Interviewer: The target is a bacterial DUF3572 domain-containing protein: MDKEIAETRALEILTWLLSEDDLIQVFMGTTGASRDDIRSNALNHNFLISILDFVLMDDSWVLSCSKFIDTDPSQIKMIRLSLDGGEEVNWT

The starting antibody Fv is: VH: QITLKESGPTLVKPTQTLTLTCSFSGFSLFSDGTGDGWIRQPPGKALEWLALITYDIPLPHTTSLKTRLTISKDTSKNQVVLTMTNMDPVDTATYYCARLDYKNSRMRNGPDIWGQGTTVTVSS VL: ELVLTQPPSVSAAPGQKVTISCSGSSSDVGFSYVSWYQQLPGTAPKLLIYDANKRPSGIPDRFSGSKSGTSATLGITGLQTGDEADYYCGTKGGTSIFLVFGGGTELTVL

Designer: All the structures and outcomes we discuss are computed, and none is measured.

Interviewer: The first design is H:L59E + L:T95S, numbering each chain sequentially, with H: for heavy, L: for light and no prefix for the target. What do the old residues touch?

Designer: The starting design has no dependable pose, so I can't assign contacts to H:Leu59 in CDR-H2 or L:Thr95 in CDR-L3. The pair ranks worse. Its placement is also uncertain, leaving no structural explanation.

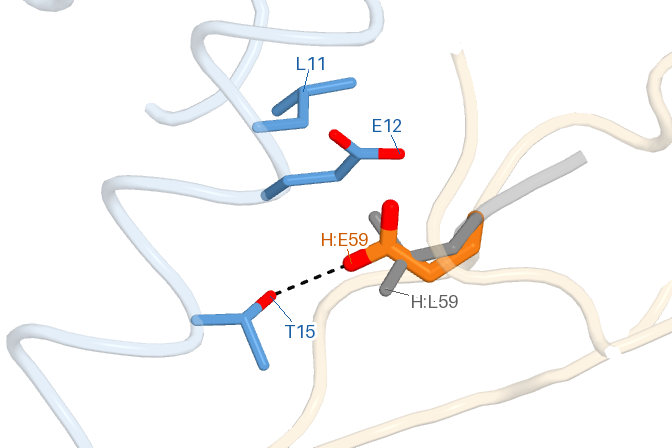
H:L59E beside target Leu11, Glu12 and Thr15, with the old side chain gray, the new one orange and target residues blue. Each close-up shows one of several predicted models, with close polar atoms joined by dashes; the text follows the consensus of the predictions, so the two can differ.

Interviewer: What about H:P58S + H:K103P + L:G94I?

Designer: These sit in CDR-H2, CDR-H3 and CDR-L3, with no known partners. The predicted effect is negative, and the pose stays unresolved. Exchanging prolines and glycines can alter loop shape, but I can't single out one substitution.

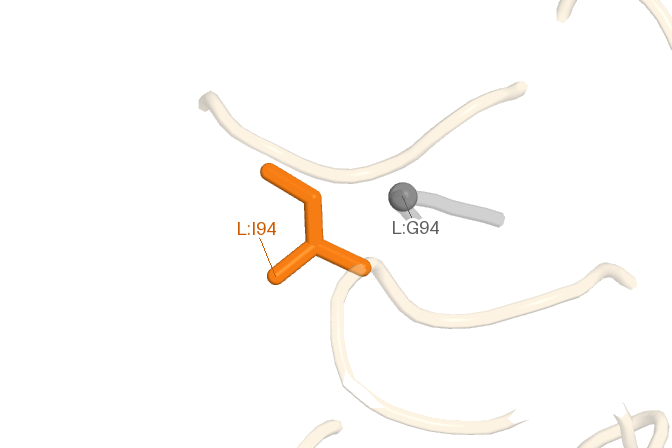
L:G94I, with no target residue near enough to draw.

Interviewer: And H:Y55E + H:L59Y + H:K103N?

Designer: The old contacts are again unknown. This ranks about level with the start, which remains the working design. CDR-H2 loses one aromatic ring and gains another, and the binder becomes more negative, without settling into a clear position.

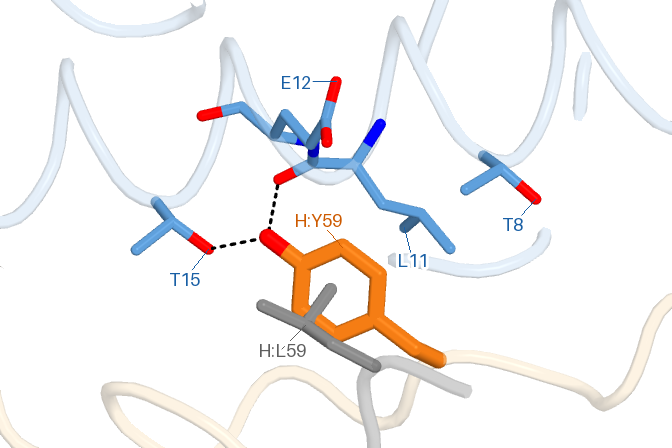
H:L59Y with target Thr8, Leu11, Glu12 and Thr15.

Interviewer: How do H:L59E + H:K103P fare together?

Designer: Replacing that unplaced leucine and lysine is expected to hurt. No reliable pose emerges. Each substitution has now appeared in two poorer designs, though never alone.

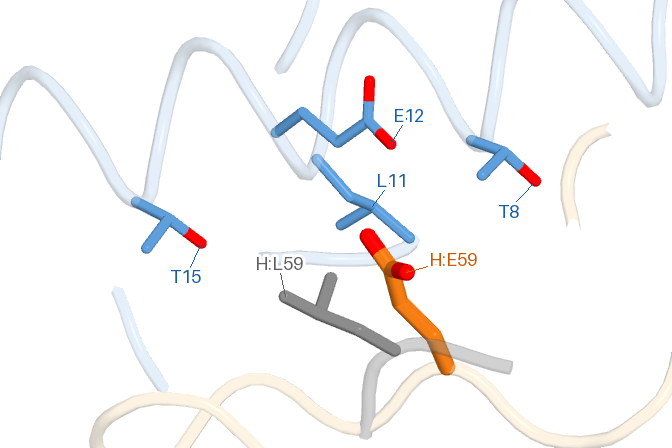
H:L59E with target Thr8, Leu11, Glu12 and Thr15.

Interviewer: What happens with H:Y55W + H:D56N?

Designer: This enlarges a ring and removes a charge at neighboring CDR-H2 positions, whose partners are still undefined. It ranks worse, and the model is too unsure of its placement to say why.

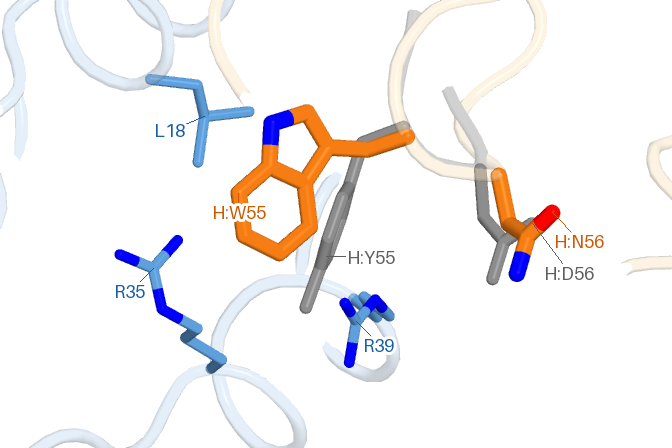
H:Y55W + H:D56N near target Leu18, Arg35 and Arg39.

Interviewer: And H:L59A + H:K103Y?

Designer: The leucine shrinks and the lysine becomes aromatic, neither having assignable contacts beforehand. The predicted effect is negative. There is no trustworthy interface to interpret, and we keep the start.

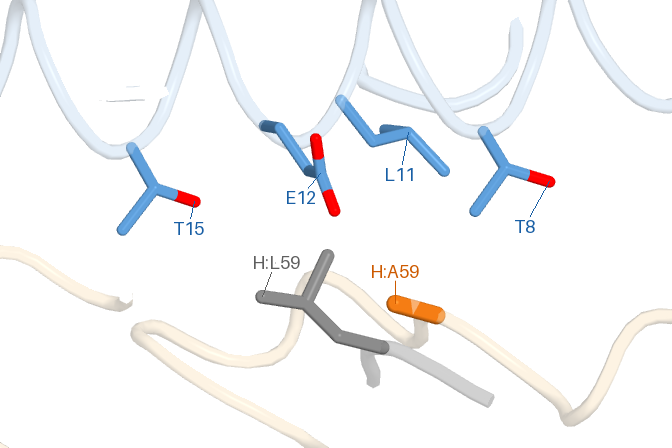
H:L59A with target Thr8, Leu11, Glu12 and Thr15.

Interviewer: Next is H:G33K + H:Y55F + L:I97S.

Designer: These lie in CDR-H1, CDR-H2 and CDR-L3, with no established contacts. The combination ranks better and becomes the working design. It has a defined pose: H:Lys33 forms a salt bridge with Asp21, H:Phe55 rests against Thr15, Leu18 and Ser19, and L:Ser97 hydrogen-bonds to Glu12. Polar pairings around an aromatic contact may help locate the binder, but the credit can't be divided.

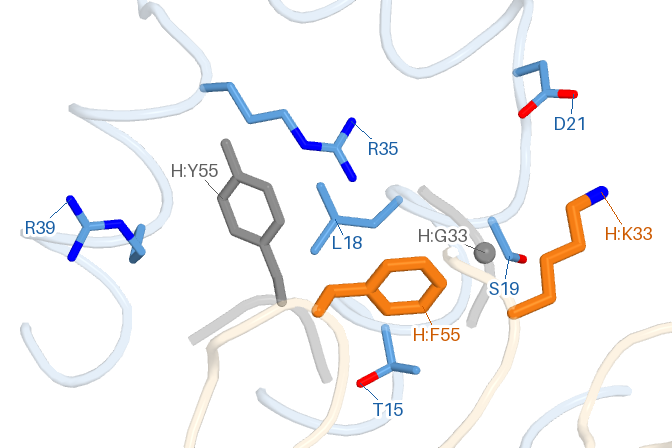
H:Y55F + H:G33K with target Thr15, Leu18, Ser19, Asp21, Arg35 and Arg39.

Interviewer: From there, what does H:T54E + H:R106W do?

Designer: H:Thr54 in CDR-H2 touches and hydrogen-bonds to Thr15, while H:Arg106 in CDR-H3 lies against Lys67. Replacing them is expected to reduce affinity. The pose becomes uncertain again. Perhaps glutamate fits poorly where a small, neutral side chain meets the helix, or tryptophan is awkward beside Lys67.

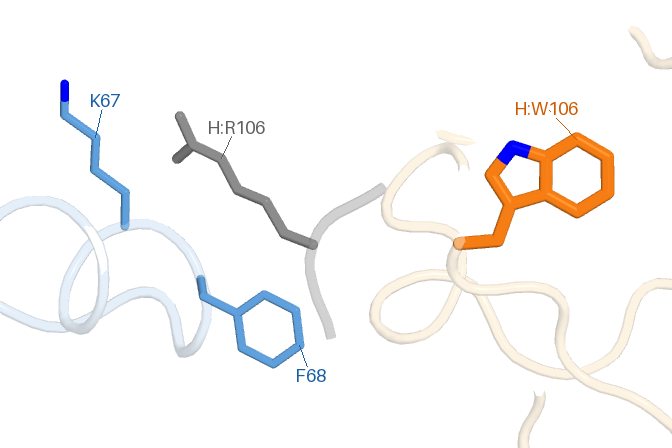
H:R106W near target Lys67 and Phe68, with the variant overlaid on the earlier design's pose.

Interviewer: How about H:I57W + L:G94D?

Designer: H:Ile57 sits on a hydrophobic patch of Leu14, Leu18 and Ala42, and L:Gly94 grazes Arg9. This design ranks worse. The tryptophan keeps that patch and reaches Leu11, while the aspartate only brushes Arg9 and Asp70. The binder shifts, gaining a salt bridge from H:Asp32 to Arg35 but separating H:Asp56 from Arg39 and H:Pro60 from Leu11. The larger ring may gain contact at its neighbors' expense.

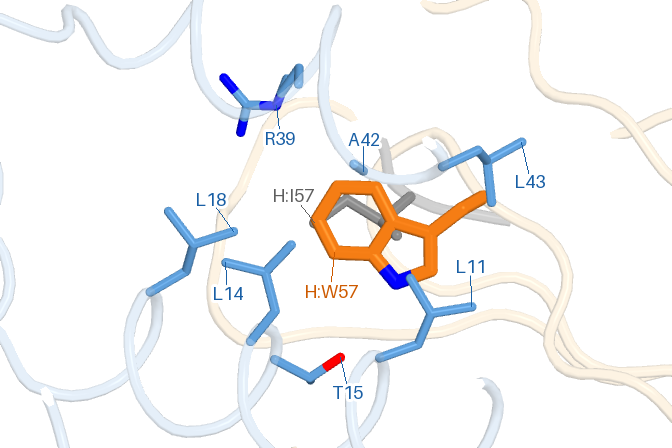
H:I57W among target Leu11, Leu14, Thr15, Leu18, Arg39, Ala42 and Leu43.

Interviewer: What about H:F55Y + H:S105K?

Designer: H:Phe55 contacts Thr15, Leu18 and Ser19, whereas H:Ser105 in CDR-H3 scarcely reaches Phe68. The pair is expected to enhance affinity, and both are carried forward. The tyrosine, as in the starting sequence, carries a ring and keeps Leu18 and Ser19. H:Lys105 forms a salt bridge with Glu20, a plausible source of the gain, although it isn't tested alone.

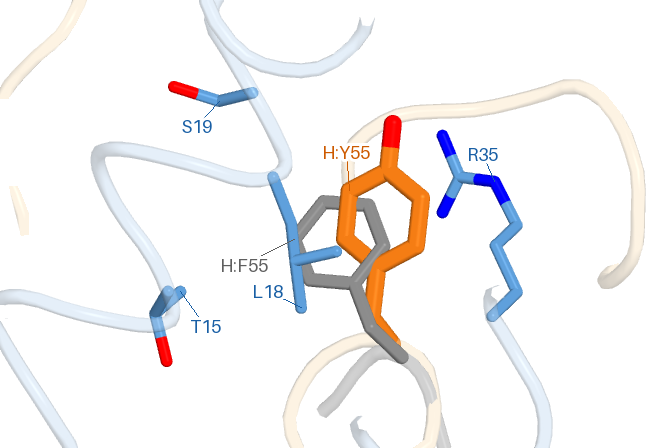
H:F55Y with target Thr15, Leu18, Ser19 and Arg35.

Interviewer: Then H:K33L + H:K105M + H:R106W?

Designer: Each old residue pairs with a target acid: H:Lys33 with Asp21, H:Lys105 with Glu20, and H:Arg106 with Asp70 while also touching Lys67. The result ranks far worse. Leucine meets Ser19, methionine finds no lasting partner, and tryptophan lies against Lys67 and Phe68. The binder moves, picking up some packing elsewhere but losing the hydrogen bond from H:Thr54 to Thr15. Hydrophobic contact seems a poor replacement for these salt bridges taken together.

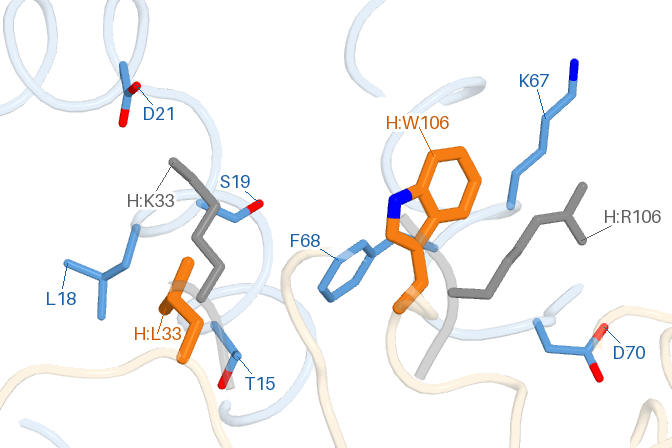
H:R106W + H:K33L with target residues including Ser19, Asp21, Lys67, Phe68 and Asp70.

Interviewer: What does H:K33G + L:G94P do?

Designer: H:Lys33 has its bridge to Asp21, and L:Gly94 now has no consistent contact. The predicted effect is roughly neutral, so the working design stands. Glycine makes no stable contact and proline skims Arg9. L:Ser97 gains a backbone hydrogen bond to Glu12, while H:Arg106 loses its bridge to Asp70. The Asp21 pairing appears dispensable, unless the other changes compensate.

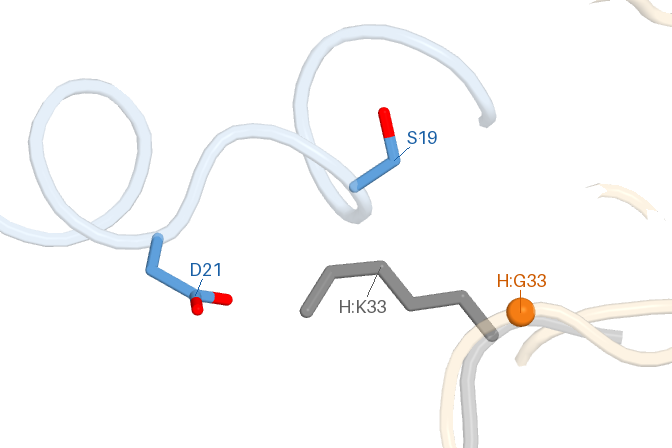
H:K33G beside target Ser19 and Asp21.

Interviewer: And H:K33G + L:G94P + L:S97I?

Designer: That repeats the pair and also replaces L:Ser97, which hydrogen-bonds to Glu12. It ranks better and becomes the working design, with H:Gly33 and L:Ile97 matching the starting sequence.

In a shifted pose, L:Ile97 packs against Leu11, H:Gly33 forms a backbone-to-backbone hydrogen bond with Ser19, and L:Pro94 lightly touches Ile5 and Thr8. H:Tyr55 gains Ile24 and a hydrogen bond to Gln25, while H:Thr54 trades Thr15 for Leu18. Since the pair alone is neutral, L:S97I makes the difference in this background, probably by giving Leu11 a hydrophobic partner.

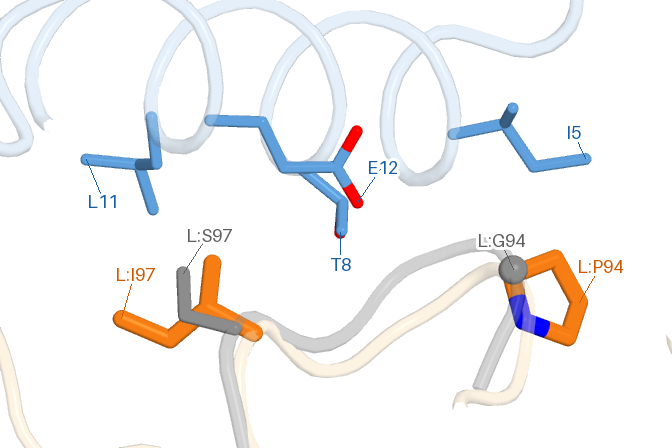
L:S97I + L:G94P with target Ile5, Thr8, Leu11 and Glu12, the old binder overlaid on the new pose.

Interviewer: How does H:Y102I + H:K105G compare?

Designer: In CDR-H3, H:Tyr102 spans Thr15, Ser19 and Phe68, and H:Lys105 pairs with Glu20. The predicted effect is strongly negative. Isoleucine keeps Thr15 and Phe68 but misses Ser19, and glycine offers Glu20 nothing. H:Tyr55 also loses its hydrogen bonds to Gln25 and Arg35. The ring's reach, the charge or both may help hold the neighboring loop in position on the target.

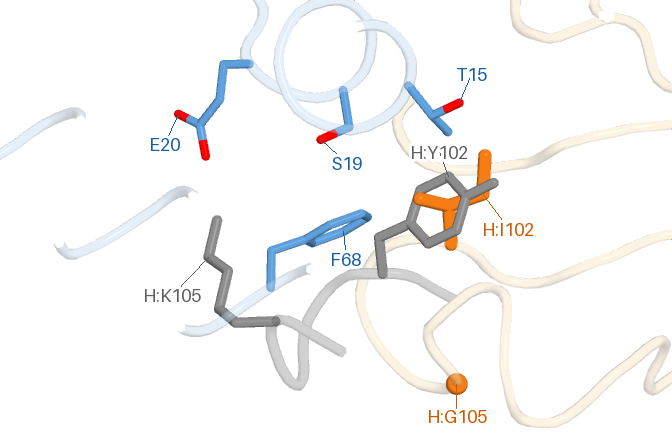
H:Y102I + H:K105G with target Thr15, Ser19, Glu20 and Phe68.

Interviewer: What about H:Y55M + L:Y33Q?

Designer: H:Tyr55 lies against Leu18, Ile24, Met28 and Arg35, hydrogen-bonding to Gln25 and Arg35. L:Tyr33 in CDR-L1 touches and hydrogen-bonds to Asp70. These substitutions are expected to hurt. Methionine retains only Ile24 and Arg35, and glutamine touches Asp70 without the hydrogen bond. Tyrosine may suit these sites because it combines a broad ring with a hydroxyl, though the two losses aren't separated.

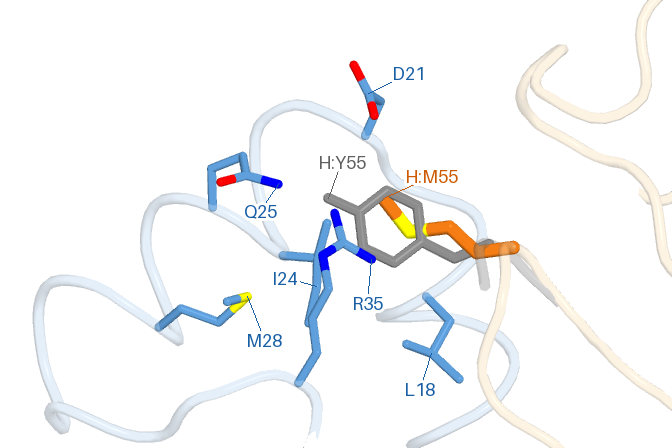
H:Y55M among target Leu18, Asp21, Ile24, Gln25, Met28 and Arg35.

Interviewer: And H:D32S + H:G35S?

Designer: Both are in CDR-H1. H:Asp32 sits against Asp21, putting like charges together, and H:Gly35 has no regular partner. The predicted effect is positive, so both substitutions are kept. H:Ser32 just brushes Ser19 and Asp21, H:Ser35 grazes Thr15, and H:Arg106 gains contact with Lys67. With the serines touching so lightly, relief of charge repulsion is a likely explanation, though neither is isolated.

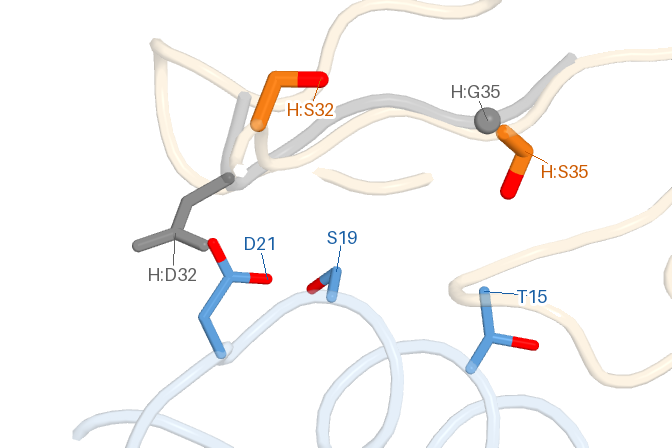
H:D32S + H:G35S near target Thr15, Ser19 and Asp21.

Interviewer: Which design is best overall?

Designer: That one, which ranks far better than the start and has a confidently predicted interface. Its net substitutions are H:D32S + H:G35S + H:S105K + L:G94P, giving: VH: QITLKESGPTLVKPTQTLTLTCSFSGFSLFSSGTSDGWIRQPPGKALEWLALITYDIPLPHTTSLKTRLTISKDTSKNQVVLTMTNMDPVDTATYYCARLDYKNKRMRNGPDIWGQGTTVTVSS VL: ELVLTQPPSVSAAPGQKVTISCSGSSSDVGFSYVSWYQQLPGTAPKLLIYDANKRPSGIPDRFSGSKSGTSATLGITGLQTGDEADYYCGTKGPTSIFLVFGGGTELTVL

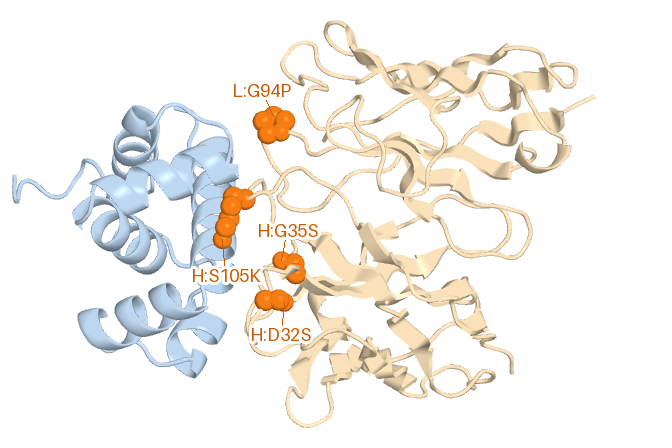
The whole final complex, with the target pale blue, the binder pale orange and side chains that differ from the start as orange spheres.

Interviewer: What does this target want from a binder?

Designer: The predictions favor a CDR-H2 that fits closely against the helices. That means a small H:Thr54 and branched H:Ile57 at Leu18, H:Tyr55 both packing and hydrogen-bonding, and an acidic H:Asp56 pairing with Arg35 and Arg39. H:Pro58, H:Leu59 and H:Pro60 add nonpolar contact.

In CDR-H3, they favor aromatic H:Tyr102 and flexible H:Met107 against Thr15 and Phe68, with positive charges at H:Lys105 for Glu20 and H:Arg106 for Asp70. The light chain supplies hydrophobic L:Ile97 for Leu11, the L:Tyr33 hydrogen bond to Asp70, and a backbone hydrogen bond between L:Thr95 and Thr8.

The cautions come mostly from combined substitutions, so they are tentative for any one position. The predictions argue against an acid beside Asp21, extra bulk at H:Ile57, smaller side chains in place of the contacting tyrosines, and trading the CDR-H3 salt bridges for hydrophobic contact.